A tryptophan, set in a β-strand between an arginine and a leucine, is the most distinctive residue of this site on the BppU N-terminal domain-containing protein from Streptosporangiaceae. All structures and outcomes described here were computed, with no assay behind any verdict.

The target sequence was: MAGIYRLKIDQGSTVKRALRWLRNGVPVDLTGAKARMEIRTSAGGTLLHRLDTINGGLVLGGTDGTIQILIPAAASTAWGTLQGVYDLEVIFPDETVTRLIQGTVAISAEVTTGE

The starting minibinder, of 74 residues, was: MKKLKKIILIIEDANGEVYIKEILASLEKQLKKVKDKKLAKKYYKLAKKYIKEAKKQGFKVINIIFFYKKVKEQ

This is the structural model for those sequences.
């Protein structure tokens, strides 16, 4: 039972997206939590990119309830599709897993290639 | 019979920060009033209220999603 948010990215561009999670007006405390997000061609399809709190693609802000999504420019340059799906899961220290958002990924094709 | 469990409001501020706002029915008195009756009309009014308040504060409303719980399962 996740929020539905369409993620738009420009292929070959660095993506930095800031999220803030509030519950009844209060930031959700993310201290000690982990997060993971996979972008795939379809549910169960080919993995295009994985972000998590270990690889630095997801950065949690602790008591502020913030989540930064960071996708390097090089990652999307290699994707062979202009459409994808994703979900973002937060794993709390008590092992509770919450799917915060999910949706489609719309990729705007890169016109300028290479350096 | 279905009861509203929560609402998720997704809004964006002028700086592009996206807020995912959960509004739990157990903690919101106005949502509790909605649980018993013709739901579409009442939820439409609640959606308009939350959207209006977000726009008044300068946010762009991206999405609003209603989640329901089945009542008859025990």
């Amino acid at each position: 039972m996740a929020g539905i948010y369409r993620l738009k990215i420009d292929q070959g561009s660095t993506v930095k997206r800031a999220l803030r999670w509030l519950r009844n007006g209060v930031p959700v405390d993310l201290t000690g939590a982990k997060a993971r997000m996979e972008i795939r061609t379809s549910a169960g399809g080919t993995l295009l990119h994985r972000l998590d709190t270990i690889n630095g693609g997801l950065v949690l802000g602790g008591t502020d309830g913030t989540i930064q999504i960071l996708i390097p420019a090089a990652a999307s340059t290699a994707w062979g599709t202009l459409q994808g799906v994703y979900d973002l899961e937060v794993i709390f220290p008590d092992e509770t897993v919450t799917r915060l958002i999910q949706g489609t990924v719309a990729i705007s094709a890169e016109v300028t290639t290479g350096e | 019979m279905k009861k509203l469990k929560k609402i998720i409001l997704i809004i964006e501020d002028a700086n592009g920060e996206v807020y995912i706002k959960e509004i739990l029915a157990s903690l919101e008195k106005q949502l509790k009033k909605v649980k018993d009756k013709k739901l579409a009309k009442k939820y439409y009014k609640l959606a308009k209220k939350y959207i209006k308040e977000a726009k008044k504060q300068g946010f762009k409303v991206i999405n609003i999603i209603f989640f329901y719980k089945k009542v008859k399962e025990q």

The binder's second strand paired with the target strand bearing Trp21, through backbone hydrogen bonds from binder residues 18, 20 and 22. Its first and third strands lay against the target's N-terminal loop, from Met1 to Tyr5.

The first step, Ile20→Ala/Glu22→Trp/Leu24→Met/Phe67→Tyr, was predicted to bind far worse than the start. Binder Ile20 had rested against target Leu19, Leu100 and Ile101, a hydrophobic patch that alanine is probably too small to cover. The variant could not be placed reliably, however, and no single mutation could be blamed.

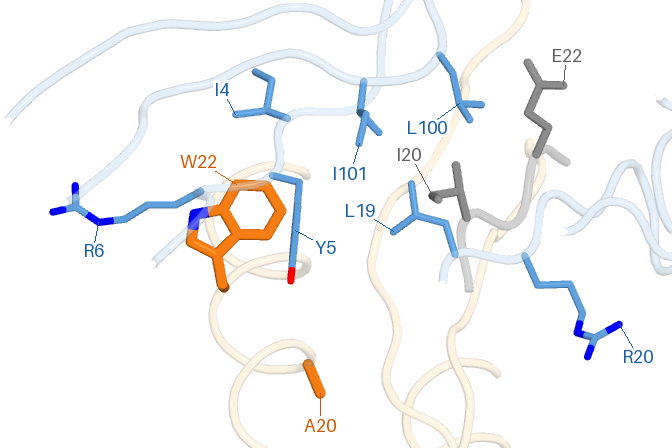
Ile20→Ala and Glu22→Trp near target Leu19, Leu100 and Ile101, with old side chains in gray, new ones in orange and target residues in blue. Each close-up shows one of several predicted models, with close polar atoms joined by dashes; only those that persist from model to model count as bonds in the text.

Ala25→Glu was predicted to improve binding and was carried forward. Alanine in this binder loop had made no persistent contact, whereas glutamate lay against target Asn24 and formed a hydrogen bond to it involving the backbone. Binder Leu27 lost its contact with that asparagine, so a polar neighbour may have suited it better.

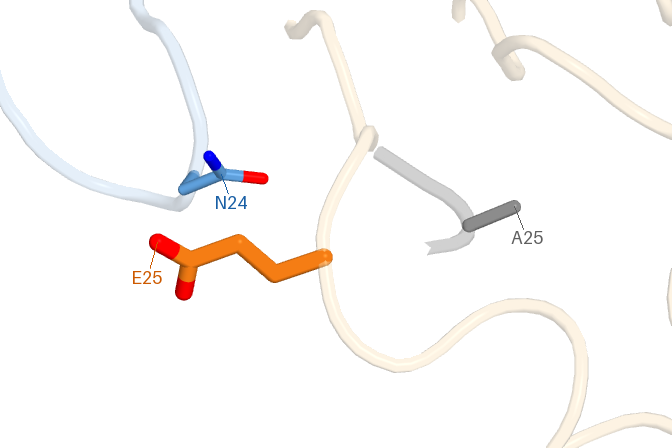
Ala25→Glu beside target Asn24.

Ile10→Leu/Val18→Arg/Ile20→Leu/Phe67→Trp scored far below the best design so far and left the binding mode uncertain. Binder Val18 had lain against target Tyr5 and Leu19, a largely nonpolar setting that plausibly disfavoured a long, charged arginine. Positions 10, 18 and 20 also all lost β-branched residues, which tend to support strands.

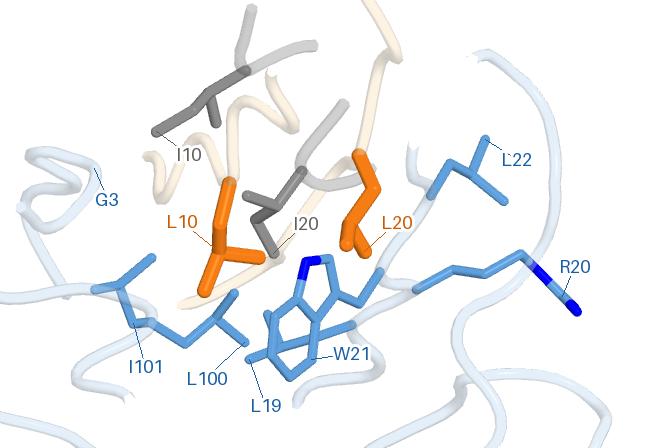
Ile20→Leu and Ile10→Leu with target Gly3, Leu19, Leu100 and Ile101.

With Val18→Ile/Leu24→Asn/Ser26→Asn/Tyr68→Phe, the modelled interface improved, and all four mutations were kept. Binder Ile18 preserved the strand pairing and offered slightly more hydrocarbon to target Tyr5 and Leu19. The new asparagine at binder position 24 gave up leucine's contact with target Arg23 but added hydrogen bonding to target Asn24. Binder positions 26 and 68 made no lasting contact before or after, and the source of the gain was not isolated.

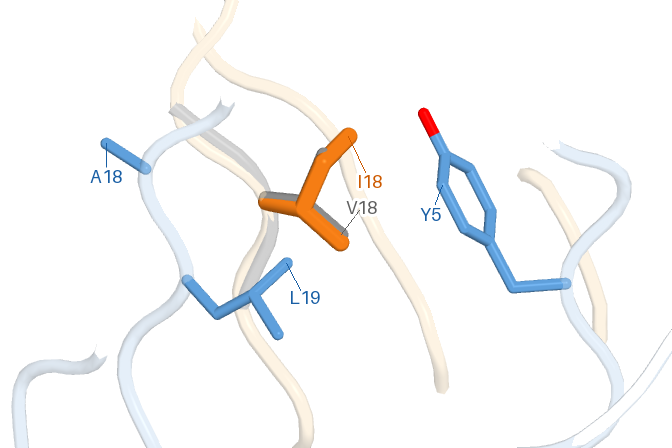
Val18→Ile against target Tyr5, Ala18 and Leu19.

Glu22→Gln left predicted binding essentially unchanged and was not retained. Glutamine lost the salt bridge to target Arg23, but it kept the hydrogen bond to target Trp21, settled against that residue and maintained the backbone pairing. The charge on the binder's second strand thus seemed dispensable here.

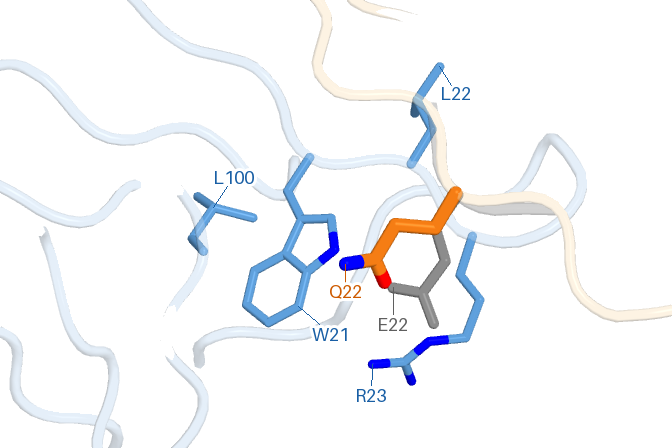
Glu22→Gln with target Trp21, Leu22 and Arg23.

Ile18→Glu/Ile20→Gly/Glu22→Asp/Asn63→Asp brought a large predicted loss. The binder moved to another position, in which residues 18, 20 and 22 no longer engaged the target. Binder Asp63 only grazed target Tyr5, where asparagine had hydrogen-bonded to the backbone of target Ile4. Removing both hydrophobic side chains and introducing glycine and aspartate, which are poor strand formers, probably undermined the pairing.

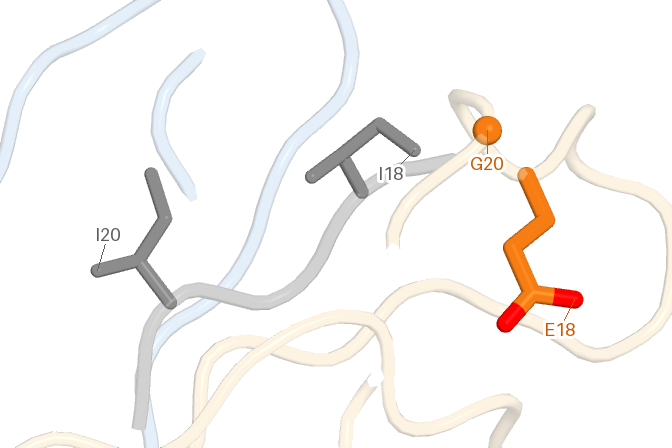
Ile20→Gly and Ile18→Glu on the binder.

Tyr19→Asn/Lys21→Val/Asn24→Ser/Glu25→Gln was predicted to impair binding. Binder residue 19 shifted from target Arg20 to Leu22, and Val21 scarcely reached that leucine, against which lysine had lain. Binder Ser24 and Gln25 kept their predecessors' contacts with target Asn24. Shorter side chains on the strand may have covered less surface, but the contacts offered only a partial explanation.

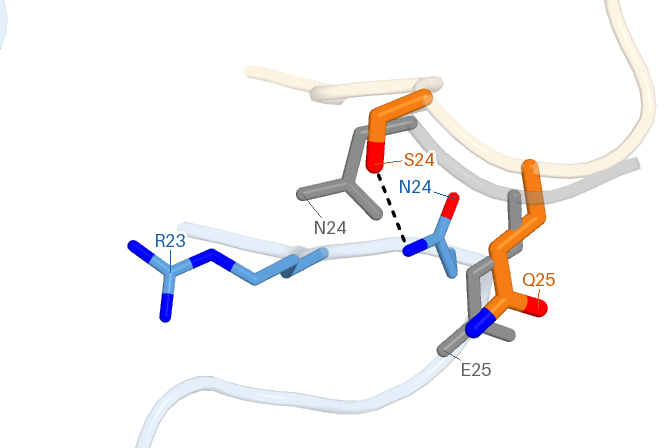
Asn24→Ser and Glu25→Gln near target Arg23 and Asn24.

Glu17→Thr scored level with the best design so far and was set aside. At the beginning of the binder's second strand, threonine still touched target Ala18 but lost the salt bridge to target Arg20. Either that ion pair contributed little, or new contacts compensated, from binder Ile10 to target Ile4 and from binder Tyr19 to target Leu22.

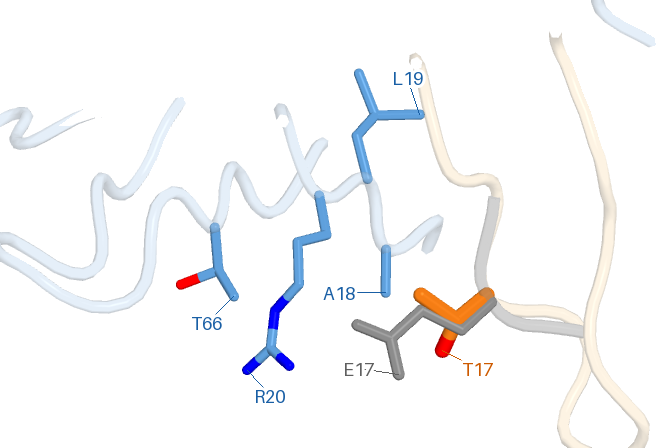
Glu17→Thr with target Ala18, Leu19 and Arg20.

Under Ile10→Leu/Lys21→Pro/Glu22→Asp/Phe67→His, the modelled interface deteriorated sharply. Binder residues 21 and 22 left the target, and the first strand took over the pairing, with Leu10 bonded to the backbone of target Arg20 and Leu22. Binder His67 spread from target Met1 onto Ala2, Gly3 and Leu100. Proline lacks an amide hydrogen and distorts strands, making it a plausible cause of the rearrangement.

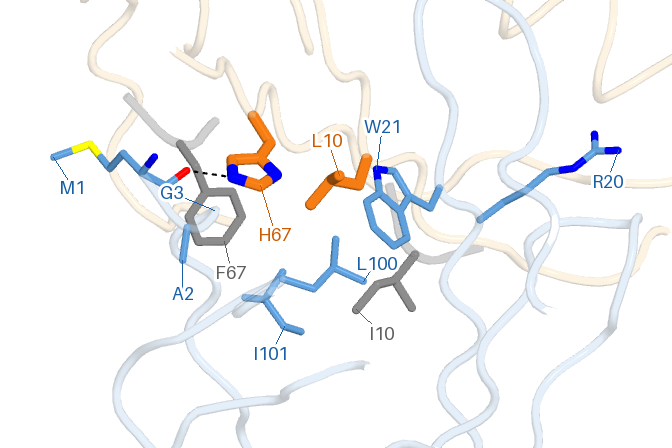
Ile10→Leu and Phe67→His with target Met1, Arg20, Trp21 and Leu100.

Tyr19→Gln made no appreciable difference to predicted binding, and tyrosine stayed. Glutamine lay against target Leu22 instead of Arg20, while binder Lys21 lost its own contact with that leucine. An aromatic ring was apparently not required at this strand position.

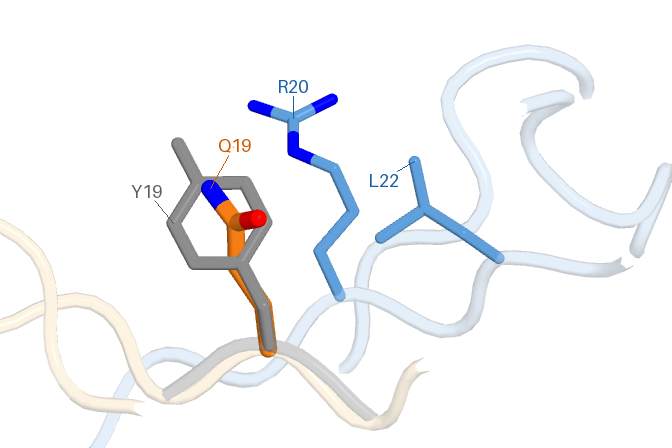
Tyr19→Gln with target Arg20 and Leu22.

Ile18→Asp/Glu22→Lys/Ile23→Leu/Glu25→Thr was predicted to bind much worse, and no trustworthy arrangement of the complex emerged. In the earlier geometry, binder Asp18 would have brought a charge against target Tyr5 and Leu19, and binder Lys22 would have faced the like charge of target Arg23. Either could have contributed, as could the loss of binder Glu25.

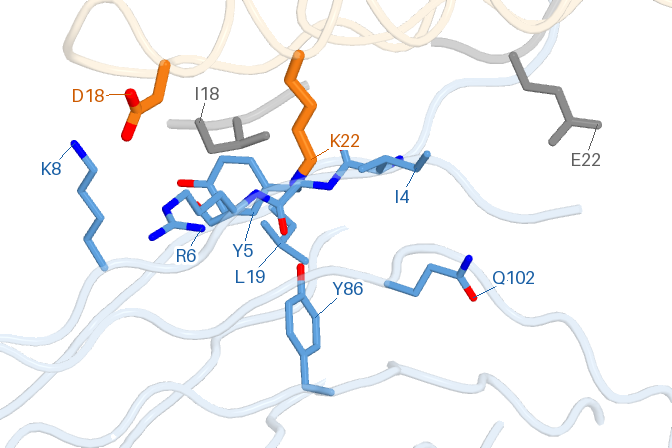
Glu22→Lys and Ile18→Asp with target Tyr5, Arg6 and Leu19.

For Glu17→Lys/Tyr19→Phe/Ile20→Tyr/Glu25→Ile, the outcome was a large predicted loss, without a dependable placement on the target. Tyrosine may have been too bulky for the patch that binder Ile20 had covered, and binder Lys17 would have turned attraction to target Arg20 into repulsion. Neither explanation was tested alone.

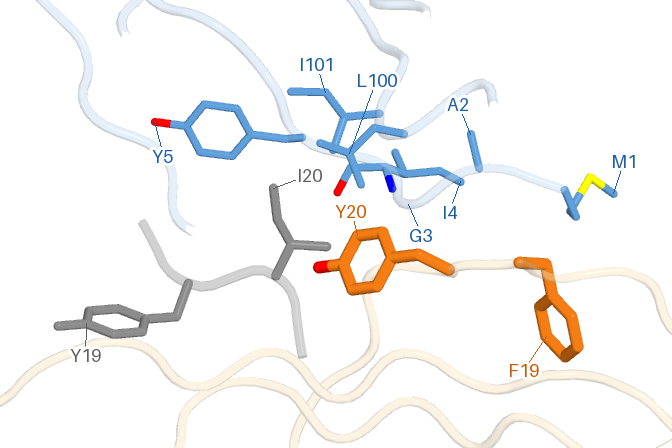
Ile20→Tyr and Tyr19→Phe with target Tyr5, Leu100 and Ile101.

Asn24→Met scored about the same as the best design so far and was not adopted. In the binder loop, methionine kept the backbone hydrogen bond to target Asn24 and traded asparagine's additional bonding for contact with target Arg23. Polar and nonpolar side chains therefore appeared to serve comparably.

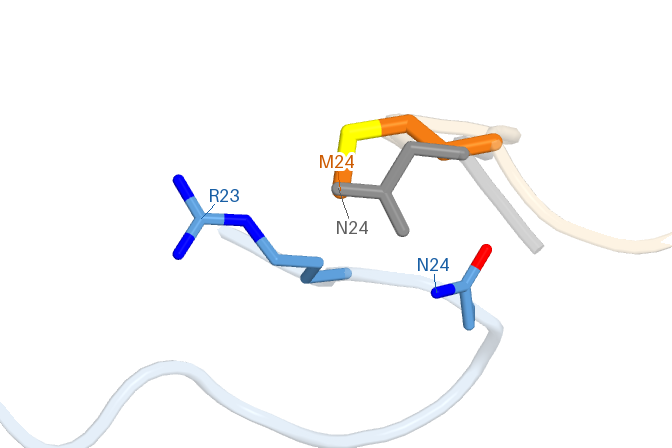
Asn24→Met beside target Arg23 and Asn24.

Ile10→Leu/Glu17→Thr/Glu22→Gln/Asn24→Thr was predicted to bind better and became the best design so far. Binder Leu10 kept target Tyr5 but released Gly3, while the neighbouring Ile8 reached target Ala2. Binder Thr17 touched target Ala18 and Leu19, Gln22 lay against and hydrogen-bonded to target Trp21, and Thr24 preserved the bonds to target Asn24. Since the mutations at 17 and 22 had each been neutral alone, the gain presumably came from the other two or from the combination. Notably, it came without either salt bridge.

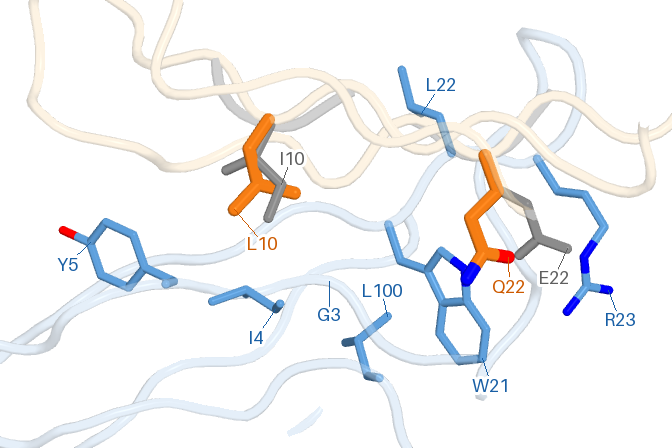
Glu22→Gln and Ile10→Leu with target Tyr5, Trp21 and Arg23.

Lys6→Tyr/Thr17→Val/Glu25→Ile/Phe67→Tyr was predicted to impair binding severely. Binder Tyr6 and Tyr67 formed hydrogen bonds to the backbone of target Met1 and Ala2, respectively. However, binder Val17 lost target Leu19, Ile25 lost target Asn24, Gln22 no longer hydrogen-bonded to target Trp21, and Ile8 left the N-terminal loop. New bonds at the chain terminus seemingly could not offset these losses.

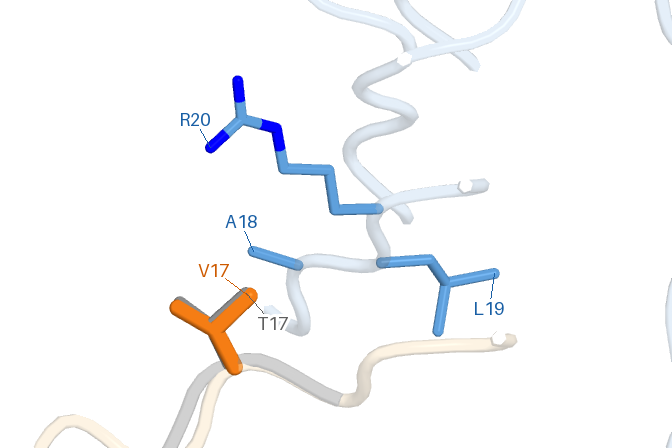
Thr17→Val with target Ala18, Leu19 and Arg20.

Ile65→Leu left the modelled interface about as good as before and was not kept. On the binder's third strand, leucine retained the contact with target Ile4 and also reached Gly3, suggesting that either aliphatic shape fitted.

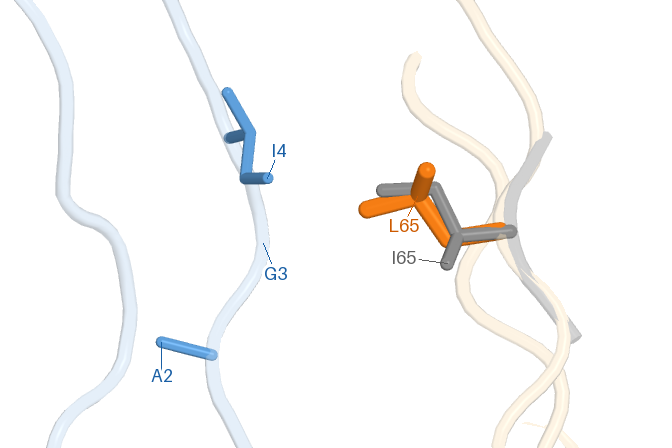
Ile65→Leu against target Ala2, Gly3 and Ile4.

The best design overall came from the fourteenth step and scored far above the start, with a confidently modelled interface. It carried Ile10→Leu/Glu17→Thr/Val18→Ile/Glu22→Gln/Leu24→Thr/Ala25→Glu/Ser26→Asn/Tyr68→Phe.

Its sequence was: MKKLKKIILLIEDANGTIYIKQITENLEKQLKKVKDKKLAKKYYKLAKKYIKEAKKQGFKVINIIFFFKKVKEQ

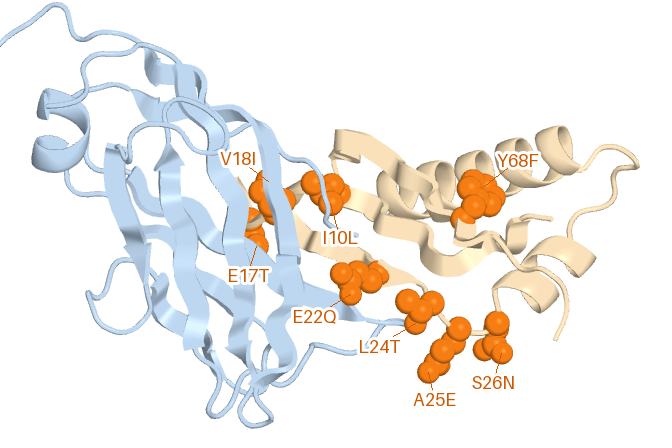
The final complex, with the target in pale blue, the binder in pale orange and side chains that differ from the start as orange spheres.

Taken together, the predictions favoured an intact binder strand paired with the target from Ala18 to Asn24. They favoured valine or isoleucine at binder position 18, against target Tyr5 and Leu19, and isoleucine at 20, over target Leu19, Leu100 and Ile101. Glutamine or glutamate at 22 supplied the hydrogen bond to target Trp21, and glutamate at 25, beside target Asn24, was the only mutation to give a predicted gain alone. Hydrophobic residues at binder positions 8, 10, 62, 65 and 67 covered the target's N-terminal loop, while 17, 19, 24 and 65 tolerated some variation, and neither salt bridge appeared necessary. The predictions argued against charge at 18, proline at 21, aspartate, lysine or tryptophan at 22, and the replacements tried for Ile20 and Phe67, although each of these was seen only alongside other mutations.